The starting design is a nanobody (VHH) with no reliably predicted resting place on its target, a hemerythrin-like domain-containing protein from an unclassified Mesorhizobium. All structures and binding changes here are computed from modelled interfaces, not measured.

Target: MARIGTGYGGDTERLASAPGDPLILLRTVHAAKLALCDRLEAIADGLPADVSGSECEAVARAVVPLLENAHRFEESVVFPLCERLYPGSLAVAGSLERLAGEHREDASYGEEVAEALLQVGEARPMPGAEALGFMLRGFFGSLRRHIAFEQDFVAMIAETARLGGR

Starting design: QVQLVESGGGLVQAGGSLRLSCAASGSIFSDSSIGWYRQAPGKQRELVAAIFRGDYTAYADSVKGRFTISRDNAKNTVYLQMNSLKPGDTAVYYCNLFPRPDRERPDYWGQGTQVTVSS

Modelled complex:
């Protein structure tokens, strides 16, 4: 199992109990989300014939808790830090509001992905595989784009604050 | 039971646009995932666009960049905006629930709405 995502309590327990630089913790959180995307892509790439029911179930059970824990950390720790570094900035506030909205959208989509993965049966080649592939690629593609934007935004904020003596 | 009614089809010149509507009737859940399908004469019905929970969308390669699926939750309606239409887009268009792995393709299909693209 991945060191960061070793179960439903693992990521939450690490975030809650680990002291440290929020930006280092954020990299860990993003790495866990990207690892999830890699697993989803591997499932999609194996369709319709090379589908592991146990992998589908494992990924399905991981999606929602991982996103919930990640979003909680990002919104309760990282986003307020960005706001404190640039108080009153409408541009920063607007970007953070957009990112939080994307978290809610990703959470809703992730619930649907998890439900679909739990319904994968034993028949091979898998019936409905084209539709499942359609859904999975939309999800991990969207999630990767969101993570890339969040990484770039937070890196810019941190660099600008360092240069300005913040 | 979900009932979905398609409308908005018609005759249009190549390069033109149409907007299709998929109105829900009966007891449909507003968070249901909906697919747009099309069937040209002599061809099998194919999925061309889908909208998922959280309003995420996906498209078949043949329509990507030209078609846009959207949802209006207040009207319980899903739309398919079709731009830059080509004669190859001529088909009957249907909306239905997005397929799930534990189910076969949808059993019930409405009448659909005819789209005809003239050269």
């Amino acid at each position: 199992m991945a060191r960061i995502g070793t179960g439903y309590g693992g990521d939450t327990e690490r975030l809650a109990s680990a002291p440290g630089d929020p930006l280092i913790l954020l990299r860990t959180v993003h790495a866990a989300k990207l690892a999830l995307c890699d697993r989803l892509e591997a499932i999609a790439d194996g369709l319709p014939a090379d589908v592991s029911g146990s992998e589908c179930e494992a990924v399905a059970r991981a999606v929602v808790p991982l996103l919930e824990n990640a979003h909680r950390f990002e919104e309760s720790v990282v986003f307020p830090l960005c706001e404190r570094l640039y108080p009153g900035s409408l541009a920063v506030a607007g970007s953070l509001e957009r990112l939080a909205g994307e978290h809610r959208e990703d959470a809703s989509y992730g619930e649907e992905v998890a439900e679909a993965l739990l319904q994968v049966g034993e028949a091979r080649p898998m019936p409905g595989a084209e539709a499942l592939g359609f859904m999975l690629r939309g999800f991990f593609g969207s999630l990767r784009r969101h993570i890339a934007f969040e990484q770039d935004f937070v890196a810019m904020i941190a660099e600008t604050a360092r240069l300005g003596g913040r | 039971q979900v009932q979905l009614v398609e409308s908005g089809g018609g005759l249009v010149q190549a390069g033109g646009s149409l907007r299709l509507s998929c109105a829900a009737s009966g007891s449909i859940f507003s968070d249901s995932s909906i697919g747009w399908y099309r069937q040209a004469p002599g061809k099998q019905r194919e999925l061309v666009a889908a909208i998922f929970r959280g309003d995420y969308t996906a498209y078949a390669d043949s329509v990507k960049g030209r078609f846009t699926i959207s949802r209006d939750n207040a009207k319980n309606t899903v739309y398919l905006q079709m731009n830059s239409l080509k004669p190859g887009d001529t088909a009957v268009y249907y909306c239905n629930l997005f397929p799930r792995p534990d189910r076969e393709r949808p059993d019930y299909w409405g009448q659909g709405t005819q789209v005809t693209v003239s050269s």

Residues are numbered sequentially along each chain, not by an antibody scheme. Each mutant is made from, and compared with, the best design so far, called the parent sequence.

Problem 1. The binder's Arg53 and Tyr56 in CDR2 and Phe98 in CDR3 have no dependable contacts. Do R53Y, Y56N and F98W together disrupt association with the target?

Solution. Yes, predicted association is disrupted. The mutant also lacks a reliable pose, so contacts cannot explain the loss.

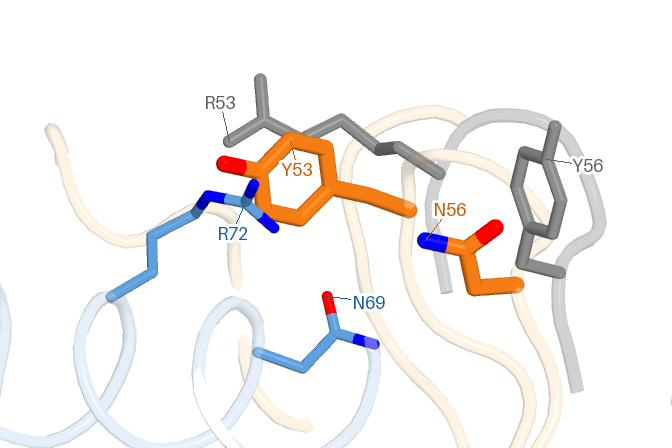
Y56N and R53Y near target Asn69 and Arg72, with the parent laid onto the mutant's pose; old side chains are gray, new ones orange and target residues blue. Dashes in these pictures mark polar contacts in a single prediction; some don't hold up in repeat predictions, and the text doesn't count them.

Problem 2. R53Q and Y56D remove a positive charge from the same unplaced CDR2 and add a negative one. Do they compromise binding?

Solution. Yes, modelled binding is compromised. No trustworthy interface emerges to show which replacement is responsible.

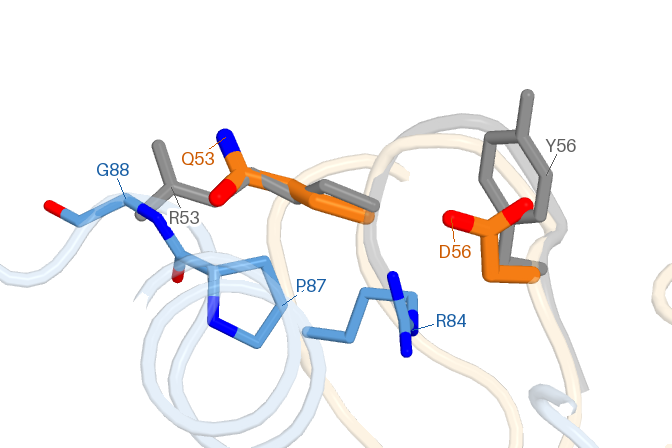
R53Q and Y56D near target Arg84, Pro87 and Gly88, with the parent laid onto the mutant's pose.

Problem 3. P99T and P101L replace two CDR3 prolines with no established target partners. Which binds more strongly, the mutant or the parent sequence?

Solution. The parent sequence is predicted to bind more strongly. Prolines restrict the backbone, so losing them may loosen the loop, but the mutant's placement is too uncertain to confirm this.

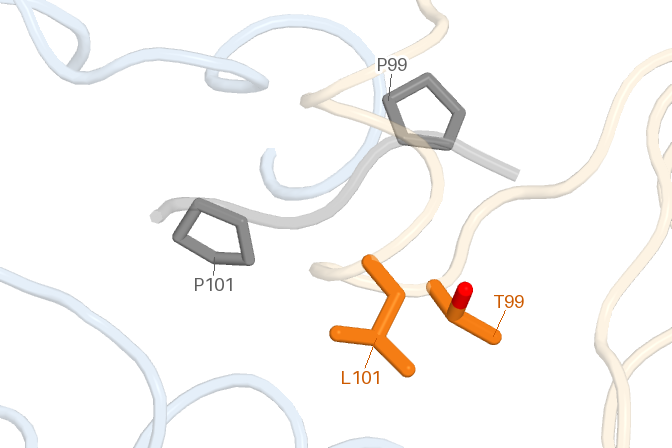
P99T and P101L, with the parent laid onto the mutant's pose and no target residue close enough to draw.

Problem 4. F98Q alone exchanges an aromatic CDR3 side chain, its contacts still unknown, for a polar amide. Would this make the binder worse or better?

Solution. Worse, by prediction. The position may prefer a hydrophobic residue, though there is again no settled pose to consult.

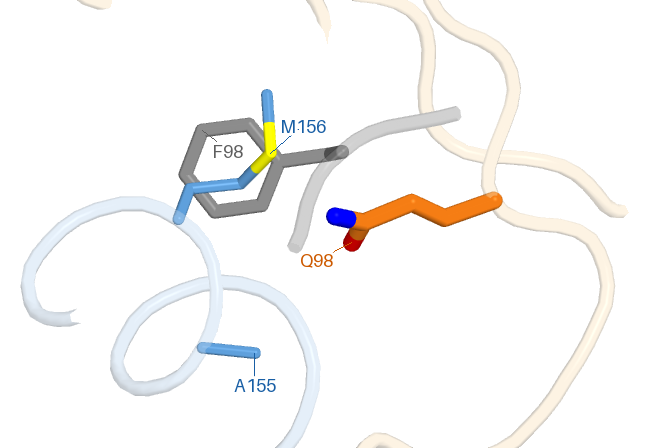
F98Q near target Ala155 and Met156, with the parent laid onto the mutant's pose.

Problem 5. Y56H swaps the phenol of the binder's Tyr56, which has no assignable partner, for a smaller imidazole. Does it disrupt association?

Solution. No, predicted association is promoted, and the binder now takes a well-defined position against the target's helices. His56 rests against target Glu105, Asp106 and Tyr109 and hydrogen-bonds to Asp106 and Ser142. A compact ring with two nitrogens available for hydrogen bonding probably suits this polar site. Y56H is carried forward.

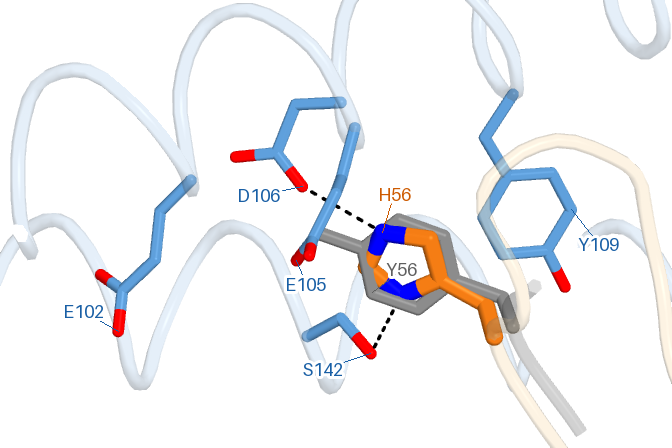
Y56H with target Glu102, Glu105, Asp106, Tyr109 and Ser142.

Problem 6. The binder's Arg53 lies along target Ser108 and Glu112, with a backbone hydrogen bond to Glu112 and a salt bridge to Glu115. Does R53L compromise binding?

Solution. Yes, computed binding is severely compromised, and the pose becomes uncertain again. Leucine cannot pair with a glutamate, so this acidic patch probably needs the positive charge. The earlier mutants carrying Tyr53 or Gln53 fit that reading, though neither isolates it.

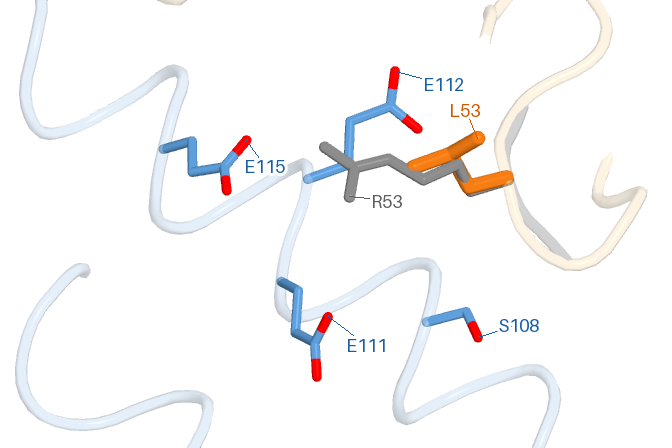
R53L with target Ser108, Glu111, Glu112 and Glu115.

Problem 7. Tyr59 in CDR2 grazes target Phe134, while Phe98 in CDR3 sits against target Ala131 and Met135. Which binds more strongly, the mutant with Y59W and F98L or the parent sequence?

Solution. The mutant appears far stronger in the model. Trp59 still only grazes Phe134, and Leu98 keeps Ala131 but gives up Met135. Elsewhere, the binder's Gly54 gains a backbone hydrogen bond to target Glu112 and its His56 a hydrogen bond to target Ser108, while its Ser33 and Phe52 lose contacts. The smaller leucine may let the binder settle differently, but neither replacement can be credited alone. Both are kept.

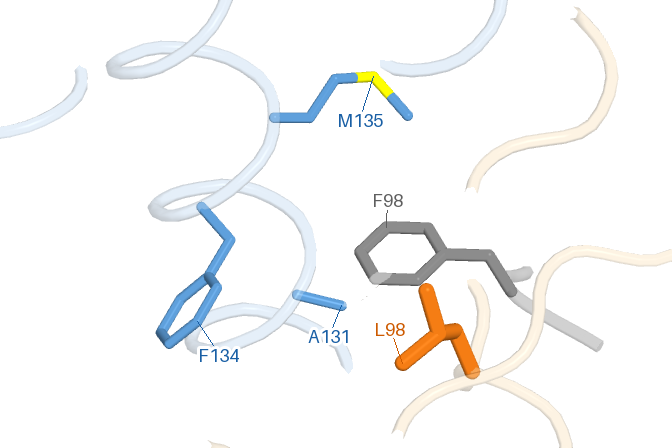
F98L with target Ala131, Phe134 and Met135.

Problem 8. The binder's Leu98 now rests on target Ala131. Would L98R make binding worse or better?

Solution. Far worse, according to the prediction. Arg98 only brushes target Gly128 and Ala131, and the binder's His56 loses its hold on target Ser108. Contacts gained elsewhere do not compensate. A charged group probably fits poorly on this nonpolar patch, consistent with the loss from polar Gln98.

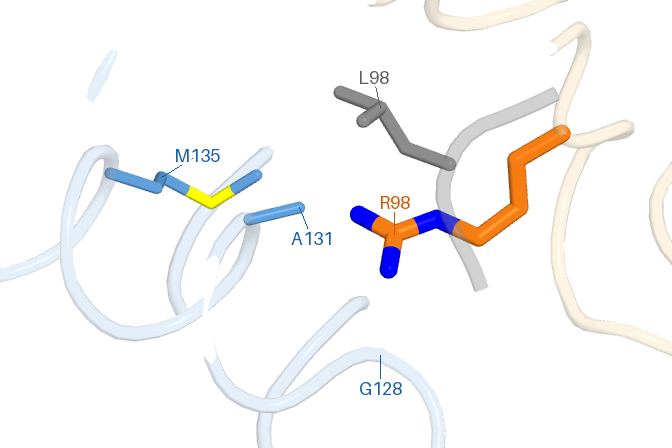
L98R with target Gly128, Ala131 and Met135, the parent laid onto the mutant's pose.

Problem 9. Asp102 in CDR3 lies against target Gln119. Does D102F disrupt association?

Solution. Yes, modelled association is disrupted, even though Phe102 reaches target Ala116, Gly128, Ala131, Leu132 and Met135 and shares a backbone hydrogen bond with Gly128. These contacts do not explain the loss. Accommodating the ring may shift the binder: its Arg53 loses a salt bridge to target Glu112, and its Gly54 and His56 lose hydrogen bonds, although other contacts form.

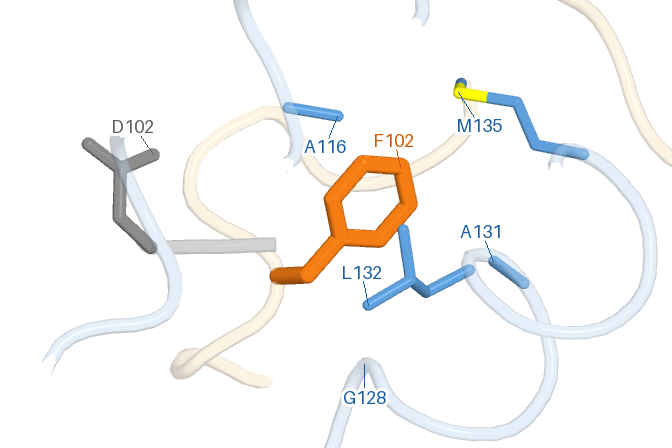
D102F with target Ala116, Gly128, Ala131, Leu132 and Met135, the parent laid onto the mutant's pose.

Problem 10. Ala58 in CDR2 touches target Phe134. In CDR3, Asp102 meets target Gln119 and Arg103 skims target Pro127. Do A58N, D102G and R103G compromise binding?

Solution. They don't; they strengthen predicted binding. Asn58 hydrogen-bonds to the backbone of target Phe134 and fits against Phe134 and Gly138. Gly102 makes a backbone-to-backbone hydrogen bond with Gln119, while Gly103 has no lasting partner. The binder's Ser33 and Phe52 regain their contacts as some CDR2 polar bonds are lost. The amide may add an anchor and the glycines may let CDR3 approach more closely, but their contributions cannot be separated. All three join the parent sequence.

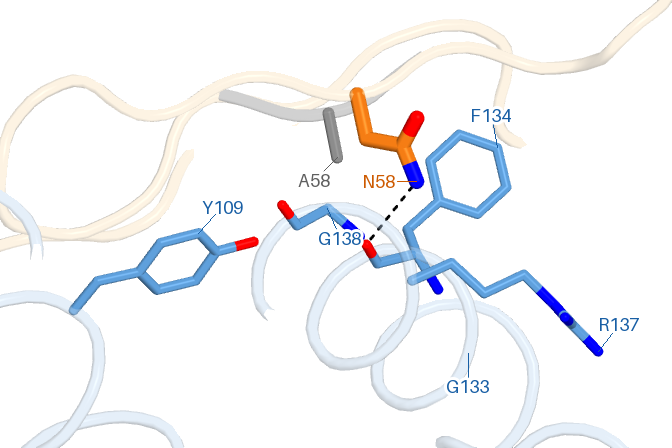
A58N with target Tyr109, Gly133, Phe134, Arg137 and Gly138.

Problem 11. The binder's Asn58 holds target Phe134 and Gly138. Arg100 in CDR3 forms salt bridges with target Glu112 and Glu115, lies against Ala116 and Gln119, and hydrogen-bonds to Gln119. Which binds more strongly, the mutant with N58S and R100L or the parent sequence?

Solution. The parent sequence is expected to bind more strongly. Ser58 keeps the hydrogen bond to Phe134 but no longer reaches Gly138. Leu100 turns to target Ala131 and Met135, abandoning the arginine's partners. The lost salt bridges are a plausible cause, though either replacement could contribute.

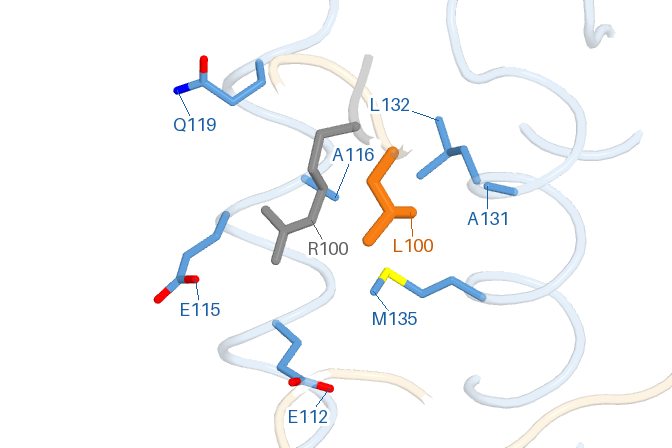
R100L with target Glu112, Glu115, Ala116, Gln119, Ala131, Leu132 and Met135.

Problem 12. The binder's Pro99 sits on target Gly128 and Ala131, while its Arg100 bridges the two target glutamates. Would P99Q with R100K make binding worse or better?

Solution. Worse, in the model. Gln99 retains only Gly128, and Lys100 merely rests against target Gln119, without salt bridges. Positive charge alone may not substitute for the reach and hydrogen-bonding geometry of arginine, though the missing proline could also matter.

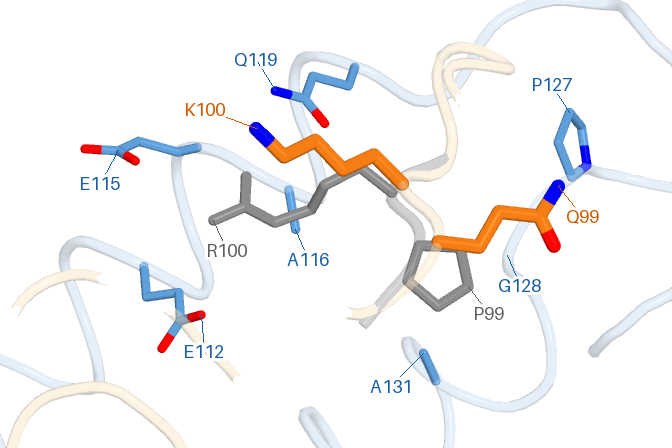
P99Q and R100K with target Glu112, Glu115, Ala116, Gln119, Pro127, Gly128 and Ala131.

Problem 13. Ser33 in CDR1 hydrogen-bonds to target Glu112, which the binder's Arg100 also engages. Gly54 in CDR2 lightly touches target Glu105 and Ser108. Do S33T, G54D and R100S disrupt association?

Solution. Yes, predicted association is greatly disrupted, and no dependable pose remains. Adding a carboxylate and removing an arginine opposite an acidic helix is probably unfavorable, but no single replacement can be blamed.

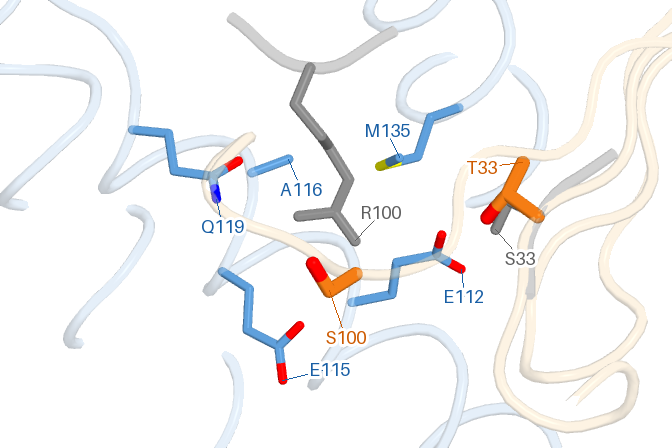
S33T and R100S with target Glu112, Glu115, Ala116, Gln119 and Met135, the mutant laid onto the parent's pose.

Problem 14. Phe52 in CDR2 nestles among target Tyr109, Glu112, Phe134 and Met135. Does F52S compromise binding?

Solution. Yes, computed binding falls sharply. Ser52 hydrogen-bonds to Glu112, but the ring's packing is gone, and the binder's Ser33 and Arg53 lose contacts too. New hydrogen bonds, including those from its Gly54 and His56, apparently cannot make up for emptying a largely hydrophobic space.

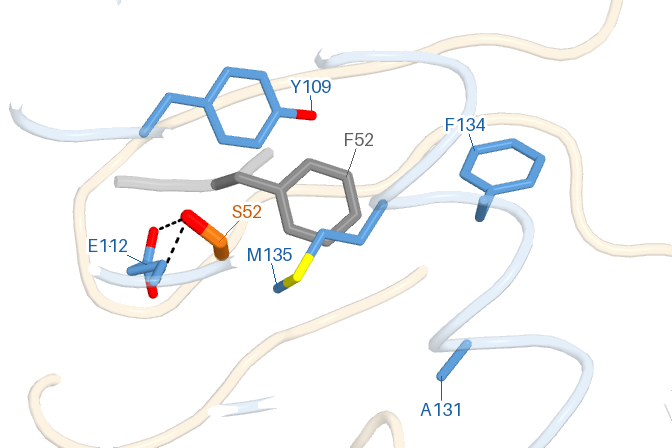
F52S with target Tyr109, Glu112, Ala131, Phe134 and Met135.

Problem 15. In CDR2, Ala50 just reaches target Phe134, and Asn58 bonds to that residue's backbone. Which binds more strongly, the mutant with A50G and N58Y or the parent sequence?

Solution. The parent sequence, by a wide predicted margin, and the mutant cannot be placed reliably. Tyrosine may be too bulky for a spot where alanine, serine and asparagine all allow a defined pose. Gly50 could also loosen the binder's local structure.

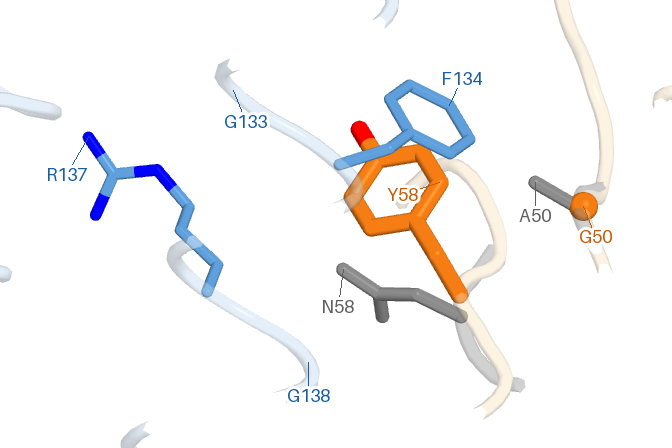
A50G and N58Y with target Gly133, Phe134, Arg137 and Gly138, the mutant laid onto the parent's pose.

Problem 16. The binder's Arg100 engages target Glu112, Glu115, Ala116 and Gln119. Would R100Y alone make binding worse or better?

Solution. Worse, as predicted. Tyr100 hydrogen-bonds to Glu112 and spreads over target Glu112, Ala116, Ala131, Leu132 and Met135, but the salt bridges vanish and the binder's Pro99 leaves target Gly128. This single replacement suggests that arginine's polar network is worth more here than broader packing, in line with the mutants carrying leucine, lysine or serine.

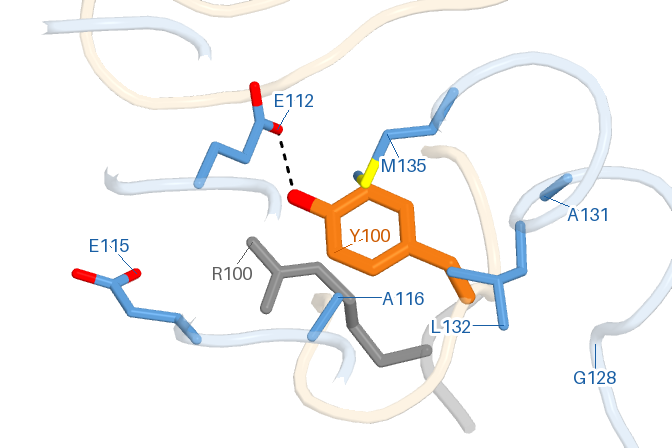
R100Y with target Glu112, Glu115, Ala116, Gly128, Ala131, Leu132 and Met135.

The best design overall is the mutant from Problem 10, which carries Y56H, A58N, Y59W, F98L, D102G and R103G. It has a confidently modelled interface and is predicted to bind far better than the starting design.

Final design: QVQLVESGGGLVQAGGSLRLSCAASGSIFSDSSIGWYRQAPGKQRELVAAIFRGDHTNWADSVKGRFTISRDNAKNTVYLQMNSLKPGDTAVYYCNLLPRPGGERPDYWGQGTQVTVSS

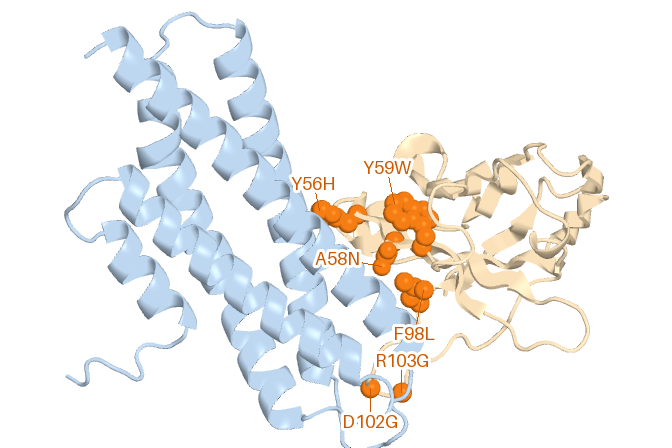
The whole final complex, with the target pale blue, the binder pale orange and side chains that differ from the start as orange spheres.

The predictions favor a binder that meets the target's acidic helix with charged and polar groups. Arginines at binder positions 53 and 100 engage target Glu112 and Glu115, histidine at 56 bonds to target Asp106 and Ser142, and serine at 33 adds a bond to Glu112.

Beside that helix, the largely nonpolar surface around target Ala131, Phe134 and Met135 is best served in the models by an aromatic ring at binder position 52, a moderately sized hydrophobic residue at 98 and a small hydrogen-bonding one at 58, supported by framework Leu47. In CDR3, the favored design keeps Pro99 against target Gly128 and Ala131, and Pro101 against a patch including target Val120, Met126 and Leu132. Glycines follow, with the backbone of Gly102 bonding to target Gln119.

The predictions argue against removing either arginine, shrinking the binder's Phe52 to a polar residue, putting a polar or charged side chain at 98, or adding a bulky ring at 102 and probably at 58. A side chain that touches more of this target does not necessarily improve its predicted binding.